# A helical minibinder against a DUF427 protein

The target is a small protein containing DUF427, a domain of unknown function. Its binding site is built mostly from loops, with aromatic side chains supplied by both loops and strands.

Target sequence: MVIIKIIPLKKNDMKALWNGQKIAESDETIIVEGNHYFPASSIDRAYFENSDYHTSCPWKGKASYYTLVVKGEKNKNAAWYYPETKSKANAIENYVAFWKGVDVVE

Starting binder, an 82-residue helical protein: DDEKDYIIYQIFKAAAKGEISAKEALRQVKEIVEGYSLSELEEVYENLEDWKVHLEKSGEELDEERVDRILKLMLEEVKRRL

The predicted pose of the binder on its target:
Amino acid sequence: MVIIKIIPLKKNDMKALWNGQKIAESDETIIVEGNHYFPASSIDRAYFENSDYHTSCPWKGKASYYTLVVKGEKNKNAAWYYPETKSKANAIENYVAFWKGVDVVE
Amino acid sequence: DDEKDYIIYQIFKAAAKGEISAKEALRQVKEIVEGYSLSELEEVYENLEDWKVHLEKSGEELDEERVDRILKLMLEEVKRRL
Repeated sequence: MVIIKIIPLKKNDMKALWNGQKIAESDETIIVEGNHYFPASSIDRAYFENSDYHTSCPWKGKASYYTLVVKGEKNKNAAWYYPETKSKANAIENYVAFWKGVDVVE
Repeated sequence: DDEKDYIIYQIFKAAAKGEISAKEALRQVKEIVEGYSLSELEEVYENLEDWKVHLEKSGEELDEERVDRILKLMLEEVKRRL
């Protein structure tokens, strides 16, 4: 009798780092347009400050932003998320992505 | 029209990735926006700088000079119609 073993694929554990601090970590990120989108529960909110900056994406919706605050330094509008996605982007609603020198690594 | 704006954005992105020429991208976008109302054109015009930000935030390899050229040409076309 031949037993077929199913080996689960290893999920990539992703980390977001800025100014020497890990600010998010998840093995459940979603890649959209080359960016890792982190679940809202996976960010360390102690390092995140609300921003009043917004930009409209034609297919994901209106992006809201966070300013990162780490060790007394600020990285203005360095993270974004979509609180009310358009239909094509519903999978990343409230997920957080990073730019402006935030390192996203395995 | 959300579907048409999505298509226009994807055309811009394809040109920025070098998958089509800037000339061909502009030709395709002009054809789509020819059917836009003035209200639809005004909305696109108001949001074009935001679209640029979203292309710049892309984690894909984009040619920034091509992005800038296409957006400038689109701004000129929208302003000509408004």

The structures are computed, and every verdict on binding comes from a prediction rather than a measurement. Each design is compared with the reference, the best design up to that point, which is initially the starting binder.

## The loop from target Thr55 to Trp59

The first design, with D5T, K13D and V53I, is predicted to bind far more weakly than the reference. It has no reliable modelled position on the target. In the reference, binder Asp5 grazes target Pro58, binder Val53 rests against target Thr55, and binder Lys13 forms a salt bridge with target Glu33. Aspartate at 13 would turn that attraction into repulsion, a plausible cause, although the edits are not tested separately.

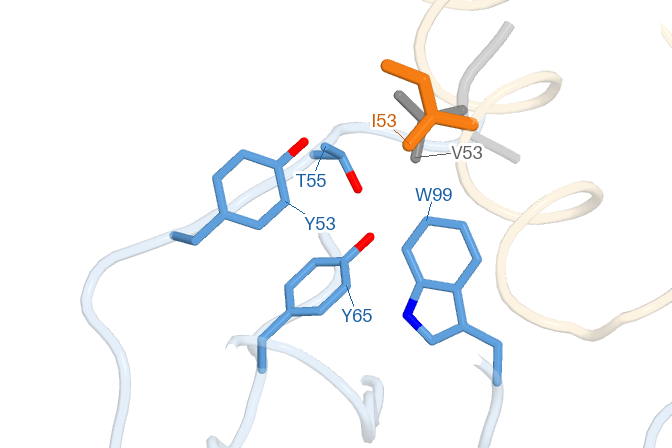
V53I, laid onto the reference pose near target Tyr53, Thr55, Tyr65 and Trp99, with the old side chain gray, the new one orange and target residues blue. In every panel, a dashed line is a polar contact in that particular model; only those that persist from model to model count as bonds in the text.

The pair Y9D and D50K is classed as strongly affinity-reducing in the prediction, which yields no dependable complex. Binder Tyr9, in helix 1, normally covers target Pro58 and Trp59, a nonpolar surface ill suited to aspartate. Binder Asp50, in helix 3, lies against target Thr55 and Ser56 and hydrogen-bonds to the Ser56 backbone. A long, positive lysine is unlikely to reproduce that fit.

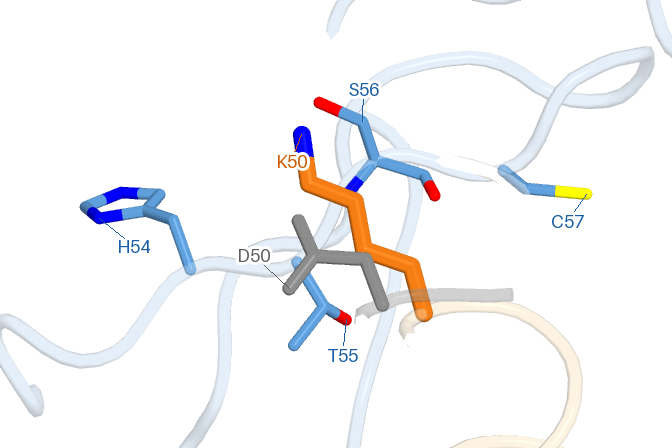
D50K, laid onto the reference pose beside target His54, Thr55, Ser56 and Cys57.

Taken together, E3T, V53L and S58N read as a predicted loss for binding. Binder Leu53 leaves target Thr55 for Tyr53 and Trp99. Binder Asn58 hydrogen-bonds to target Glu33 and Asn35, where serine reached the Glu33 backbone, and binder Thr3 gives up a faint contact with target Lys88. Elsewhere, binder Lys13 loses its salt bridge and binder His54 its hydrogen bond to target Thr55, so the new contacts may come at the expense of established ones.

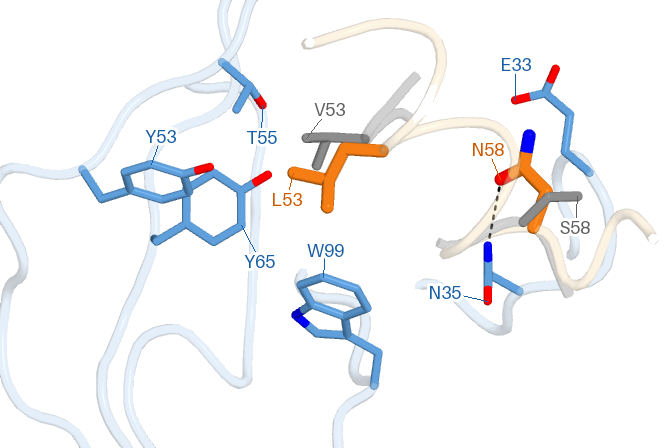
V53L and S58N among target Glu33, Asn35, Tyr53, Thr55, Tyr65 and Trp99.

For the design with Y6V, D50L and W51V, computed affinity falls steeply, and its placement is uncertain. In the reference, binder Tyr6 meets target Trp59 and Lys88, while binder Trp51 leans on target Pro58. Valines probably cannot span the same distances, and leucine at 50 has no polar group to offer the target's Ser56 backbone.

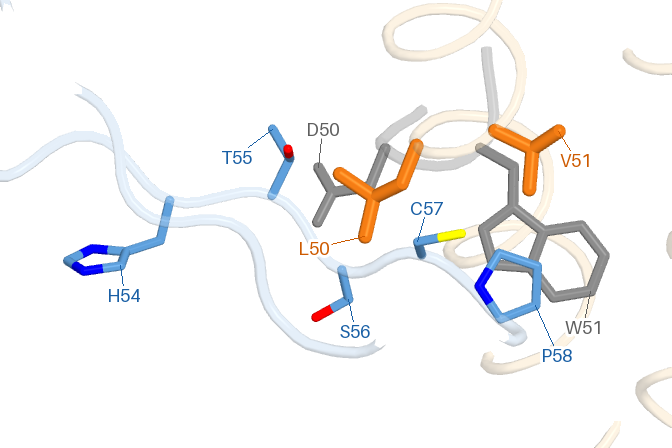
D50L and W51V, laid onto the reference pose along target His54 to Pro58.

## The aromatic patch at target Tyr65, Trp80 and Trp99

The edits K13H, D50N and K57L are expected to weaken binding. Binder Lys57 lays its hydrocarbon stem against target Trp80 and Trp99 and hydrogen-bonds to target Tyr65. Leucine keeps the nonpolar contact but cannot make that bond. Binder His13 and Asn50 only brush their former partners, target Glu33 and Ser56. New polar contacts from helix 1 apparently fail to compensate.

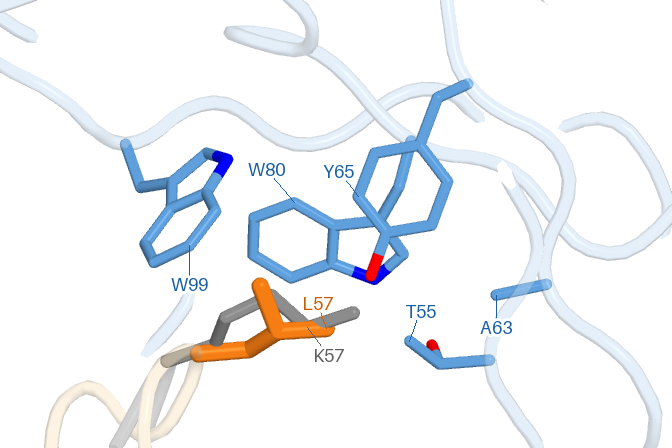
K57L beside target Thr55, Ala63, Tyr65, Trp80 and Trp99.

With Y9L, K57Y and G59E installed, the binder is predicted to be much inferior, and no convincing pose emerges. Binder Gly59 belongs to a loop whose backbone hydrogen-bonds to target Glu33 and Asn35, so glutamate would bring negative charge close to an acid. The other edits remove the ring covering target Pro58 and Trp59 and replace the flexible lysine with a bulky ring. Any of these could contribute.

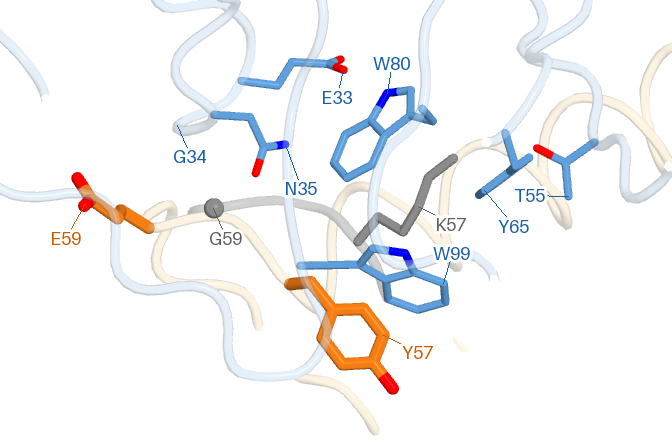
K57Y and G59E with target Glu33, Gly34, Asn35, Thr55, Tyr65, Trp80 and Trp99.

## Target Ser56 and Pro58

The design carrying D5Q, D50S and E60D is predicted to show much weaker binding. Binder Ser50 preserves the hydrogen bond to the target's Ser56 backbone, and binder Gln5 remains marginal, but the shorter binder Asp60 no longer reaches target Glu33. Binder Tyr6 and Tyr9 slip from target Lys88 and Trp59 respectively, and binder His54 loses its bond to target Thr55. Preserving a local hydrogen bond evidently does not guarantee the wider fit.

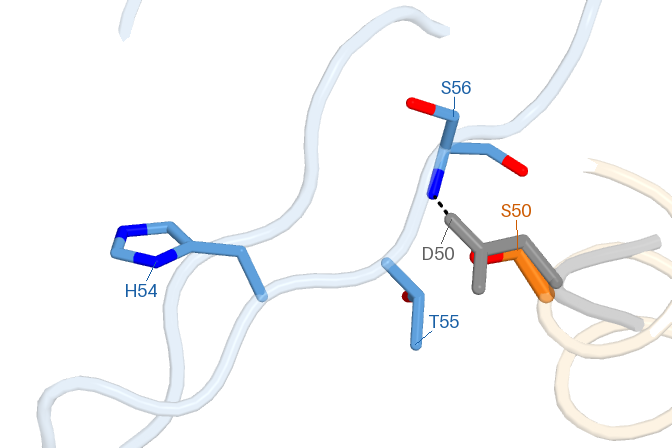
D50S next to target His54, Thr55 and Ser56.

The prediction places D2N, E3L and D50G together in the strongly affinity-reducing class, without a trustworthy bound arrangement. The first two edits remove negative charge facing target Lys86 and Lys88, including binder Asp2's salt bridge to Lys86. Glycine at 50 removes the side chain that meets target Ser56 and may also destabilize helix 3.

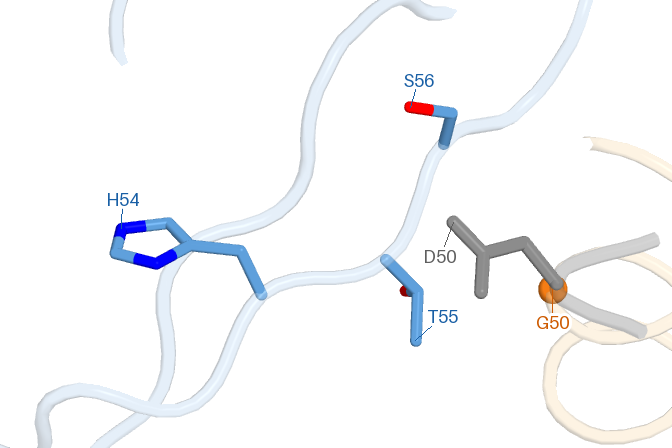
D50G next to target His54, Thr55 and Ser56.

On the modelled evidence, Q28R, W51Y and K52R amount to a loss for binding. Binder Tyr51 still touches target Pro58, and binder positions 28 and 52 stay clear of the target. Helix 3 gains contact with target Trp99, while helix 1 loses some of its hold on target Trp59, Lys88 and Glu33. The smaller ring may seat the binder differently, but it is not isolated here.

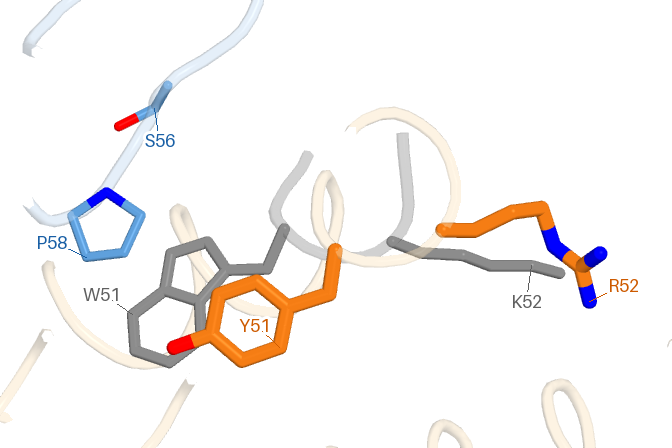
W51Y and K52R with target Ser56 and Pro58.

## The binder loop facing target Glu33 and Asn35

For the D2L, Y9V and K57H design, predicted affinity drops below that of the reference. Binder Leu2 trades a salt bridge for contact with target Trp59, Lys86 and Ser87, and binder Val9 still reaches target Pro58 and Trp59. Binder His57 retains the tryptophan contacts and the bond to target Tyr65, but loses its backbone bond to target Asn35. Binder Ser58 and Gly59 lose their hydrogen bonds too, suggesting that the loop's attachment matters.

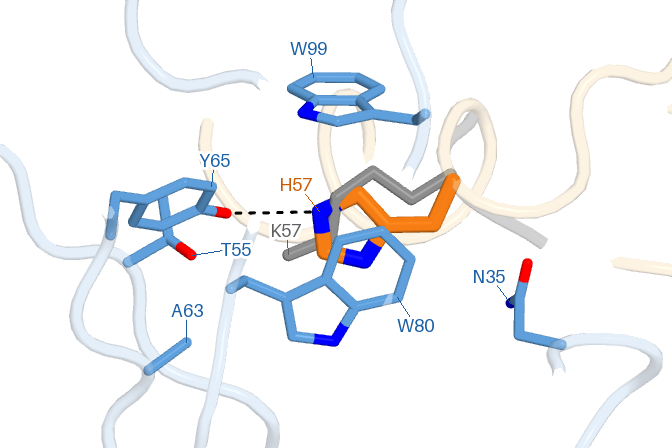
K57H among target Asn35, Thr55, Ala63, Tyr65, Trp80 and Trp99.

The combination of Y6H, N47V and G59R is expected to reduce binding. Binder His6 keeps tyrosine's partners, and binder Val47, like the asparagine, only skims target Ser56. Binder Arg59 keeps the backbone bond to target Glu33, touches target Gly34, and hydrogen-bonds to target Asn35 and the Phe98 backbone. These contacts do not explain the decline.

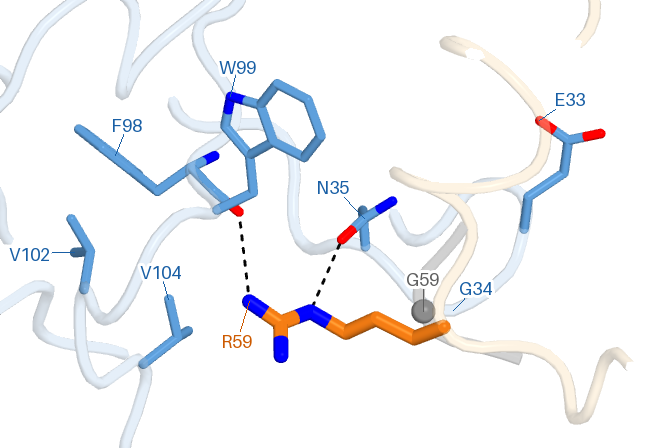
G59R with target Glu33, Gly34, Asn35, Phe98, Trp99, Val102 and Val104.

## Around target Lys60 and Tyr82

With Y6F, H54E and D68K installed, the binder is predicted to be superior, and this design becomes the reference. Binder Glu54 keeps histidine's hydrogen bonds to target Thr55 and Tyr82 and adds a salt bridge to target Lys60. Binder Lys57 also gains a bond to target Tyr82. Binder Phe6 still meets target Trp59 and Lys88 without a hydroxyl, while binder Lys68 lies off the interface. The new charge pair is an attractive explanation, though all three edits are carried forward together.

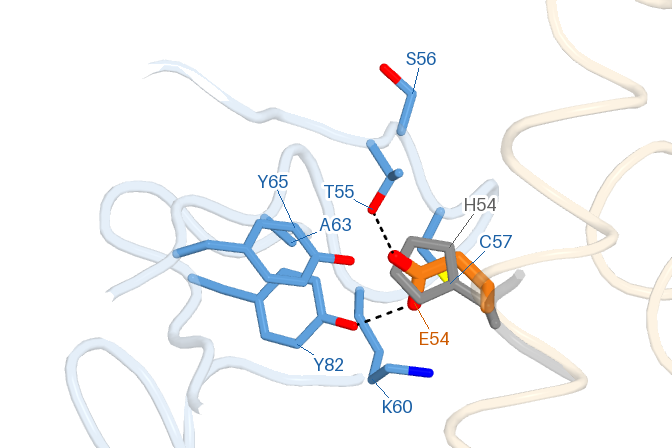
H54E among target Thr55, Ser56, Cys57, Lys60, Ala63, Tyr65 and Tyr82.

The design with D50E, K57F and S58F is expected to bind far more weakly than this new reference, and the model cannot place it with assurance. Phenylalanine at 57 cannot make lysine's hydrogen bonds to target Tyr65 and Tyr82, and at 58 it puts bulk in the binder loop beside target Glu33. Glutamate at 50 keeps the charge but may be too long for the fit against target Ser56.

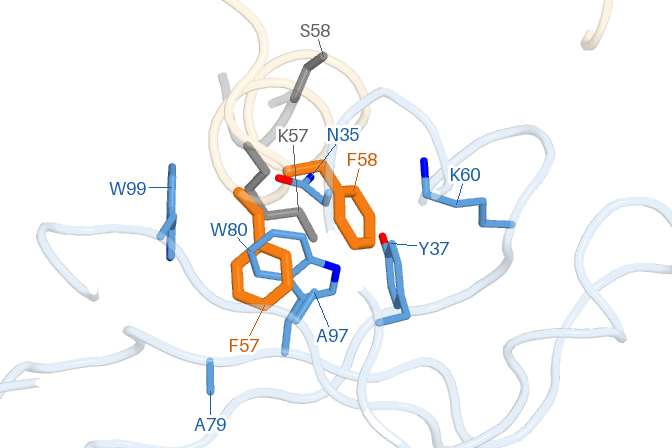
K57F and S58F, laid onto the reference pose near target Asn35, Tyr37, Lys60, Ala79, Trp80, Ala97 and Trp99.

The computed classification for N47R with E54Q is strongly affinity-reducing, with no well-defined complex. Glutamine resembles binder Glu54 in shape but cannot form its salt bridge to target Lys60. That fits a role for the charge, although neutral histidine was compatible with a modelled complex earlier. Binder Arg47, large and positive where asparagine just reached target Ser56, may share responsibility.

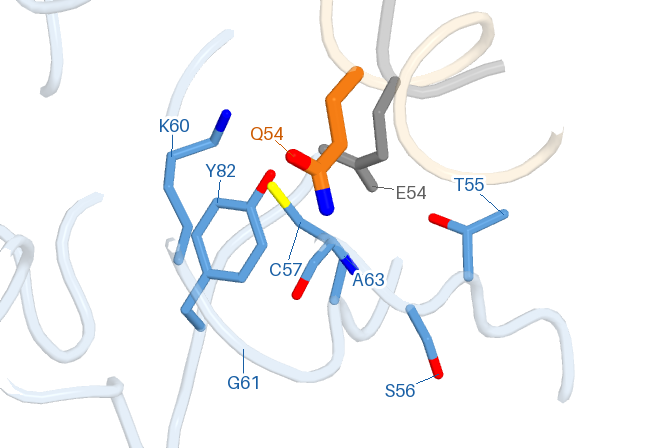
E54Q, laid onto the reference pose near target Thr55, Ser56, Cys57, Lys60, Gly61, Ala63 and Tyr82.

## The binder's helices and the rim of the site

Judged by the prediction, F12I with V33L is a gain for binding, and both edits pass into the reference. These binder positions, in helices 1 and 2, make no sustained contact with the target before or after. The only new interaction brings binder Glu60 close to the like-charged target Glu33, which hardly explains a gain. Altered packing within the binder is a possible cause.

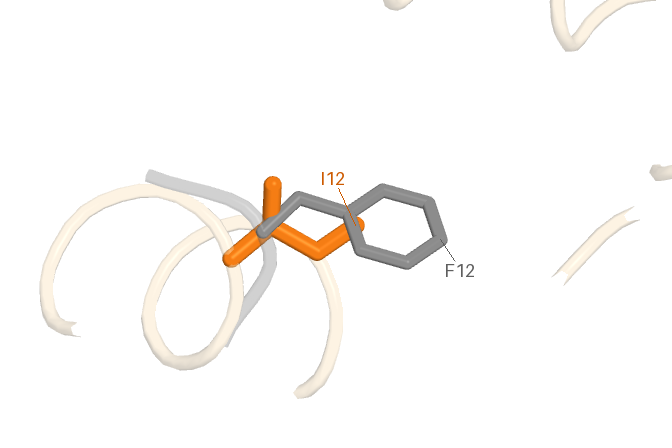
F12I, with no target residue near enough to be drawn.

For the K13S and V53D design, expected affinity falls sharply, and no credible docking remains. Serine cannot replace binder Lys13's salt bridge to target Glu33. Aspartate puts a charge where binder Val53 presses against target Thr55, probably at a cost in lost hydration.

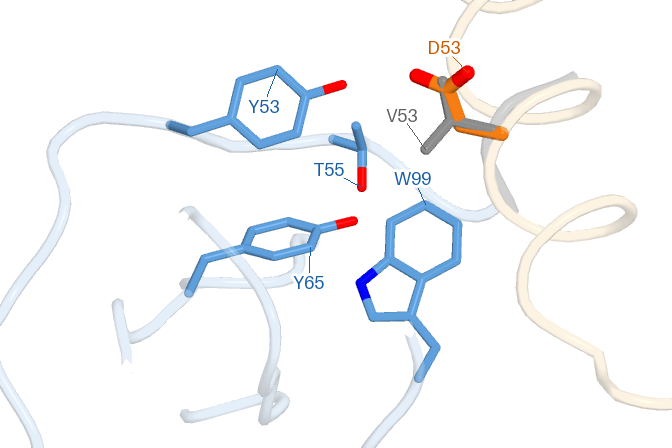
V53D, laid onto the reference pose near target Tyr53, Thr55, Tyr65 and Trp99.

The edits E49P, G59S and I70A are expected to leave binding about as it is, so the reference stands. Binder Ser59 keeps the backbone bond to target Glu33, touches target Gly34 and hydrogen-bonds to target Asn35, suggesting room for a small polar side chain. Binder positions 49 and 70 stay away from the target.

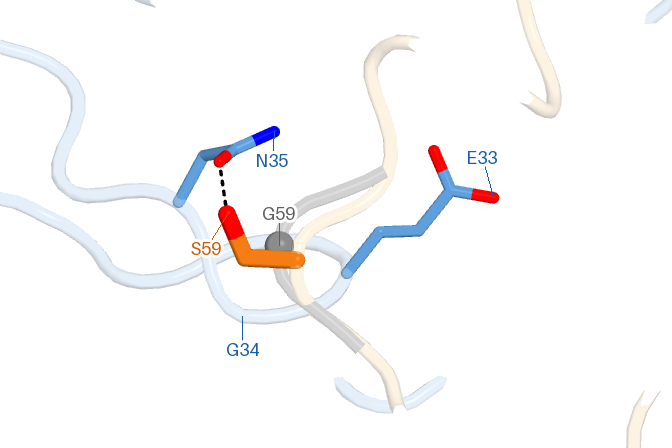
G59S beside target Glu33, Gly34 and Asn35.

## The complete interface

The best design carries Y6F, F12I, V33L, H54E and D68K. It is predicted to bind far better than the starting binder, through a confidently modelled interface.

Its sequence: DDEKDFIIYQIIKAAAKGEISAKEALRQVKEILEGYSLSELEEVYENLEDWKVELEKSGEELDEERVKRILKLMLEEVKRRL

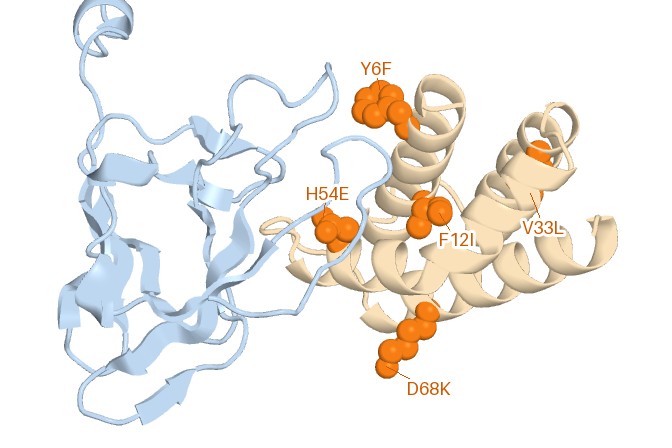
The final complex, with the target pale blue, the binder pale orange and the side chains that differ from the start as orange spheres.

The predictions favor matched charges around a nonpolar centre. Binder Asp2, Glu3 and Glu54 pair with target Lys86, Lys88 and Lys60 respectively, and binder Lys13 with target Glu33. Aromatic rings at binder positions 6, 9 and 51 cover the target's Pro58 and Trp59. Along helix 3, the favored residues are aspartate at 50 for the target's Ser56 backbone, valine at 53 against target Thr55, and glutamate at 54, which also bonds to target Thr55 and Tyr82. Binder Lys57 offers a nonpolar stem to the target's tryptophans and a polar tip to its tyrosines, while glycine or serine at binder position 59 preserves the backbone pairing with target Glu33.

Because edits always come in groups, the cautions are inferences. The predictions disfavor designs that replace binder Lys13, Asp50 or Lys57, shrink the aromatic side chains, put an acid at binder position 9, 53 or 59, or gain new contacts while loosening the existing hydrogen bonds.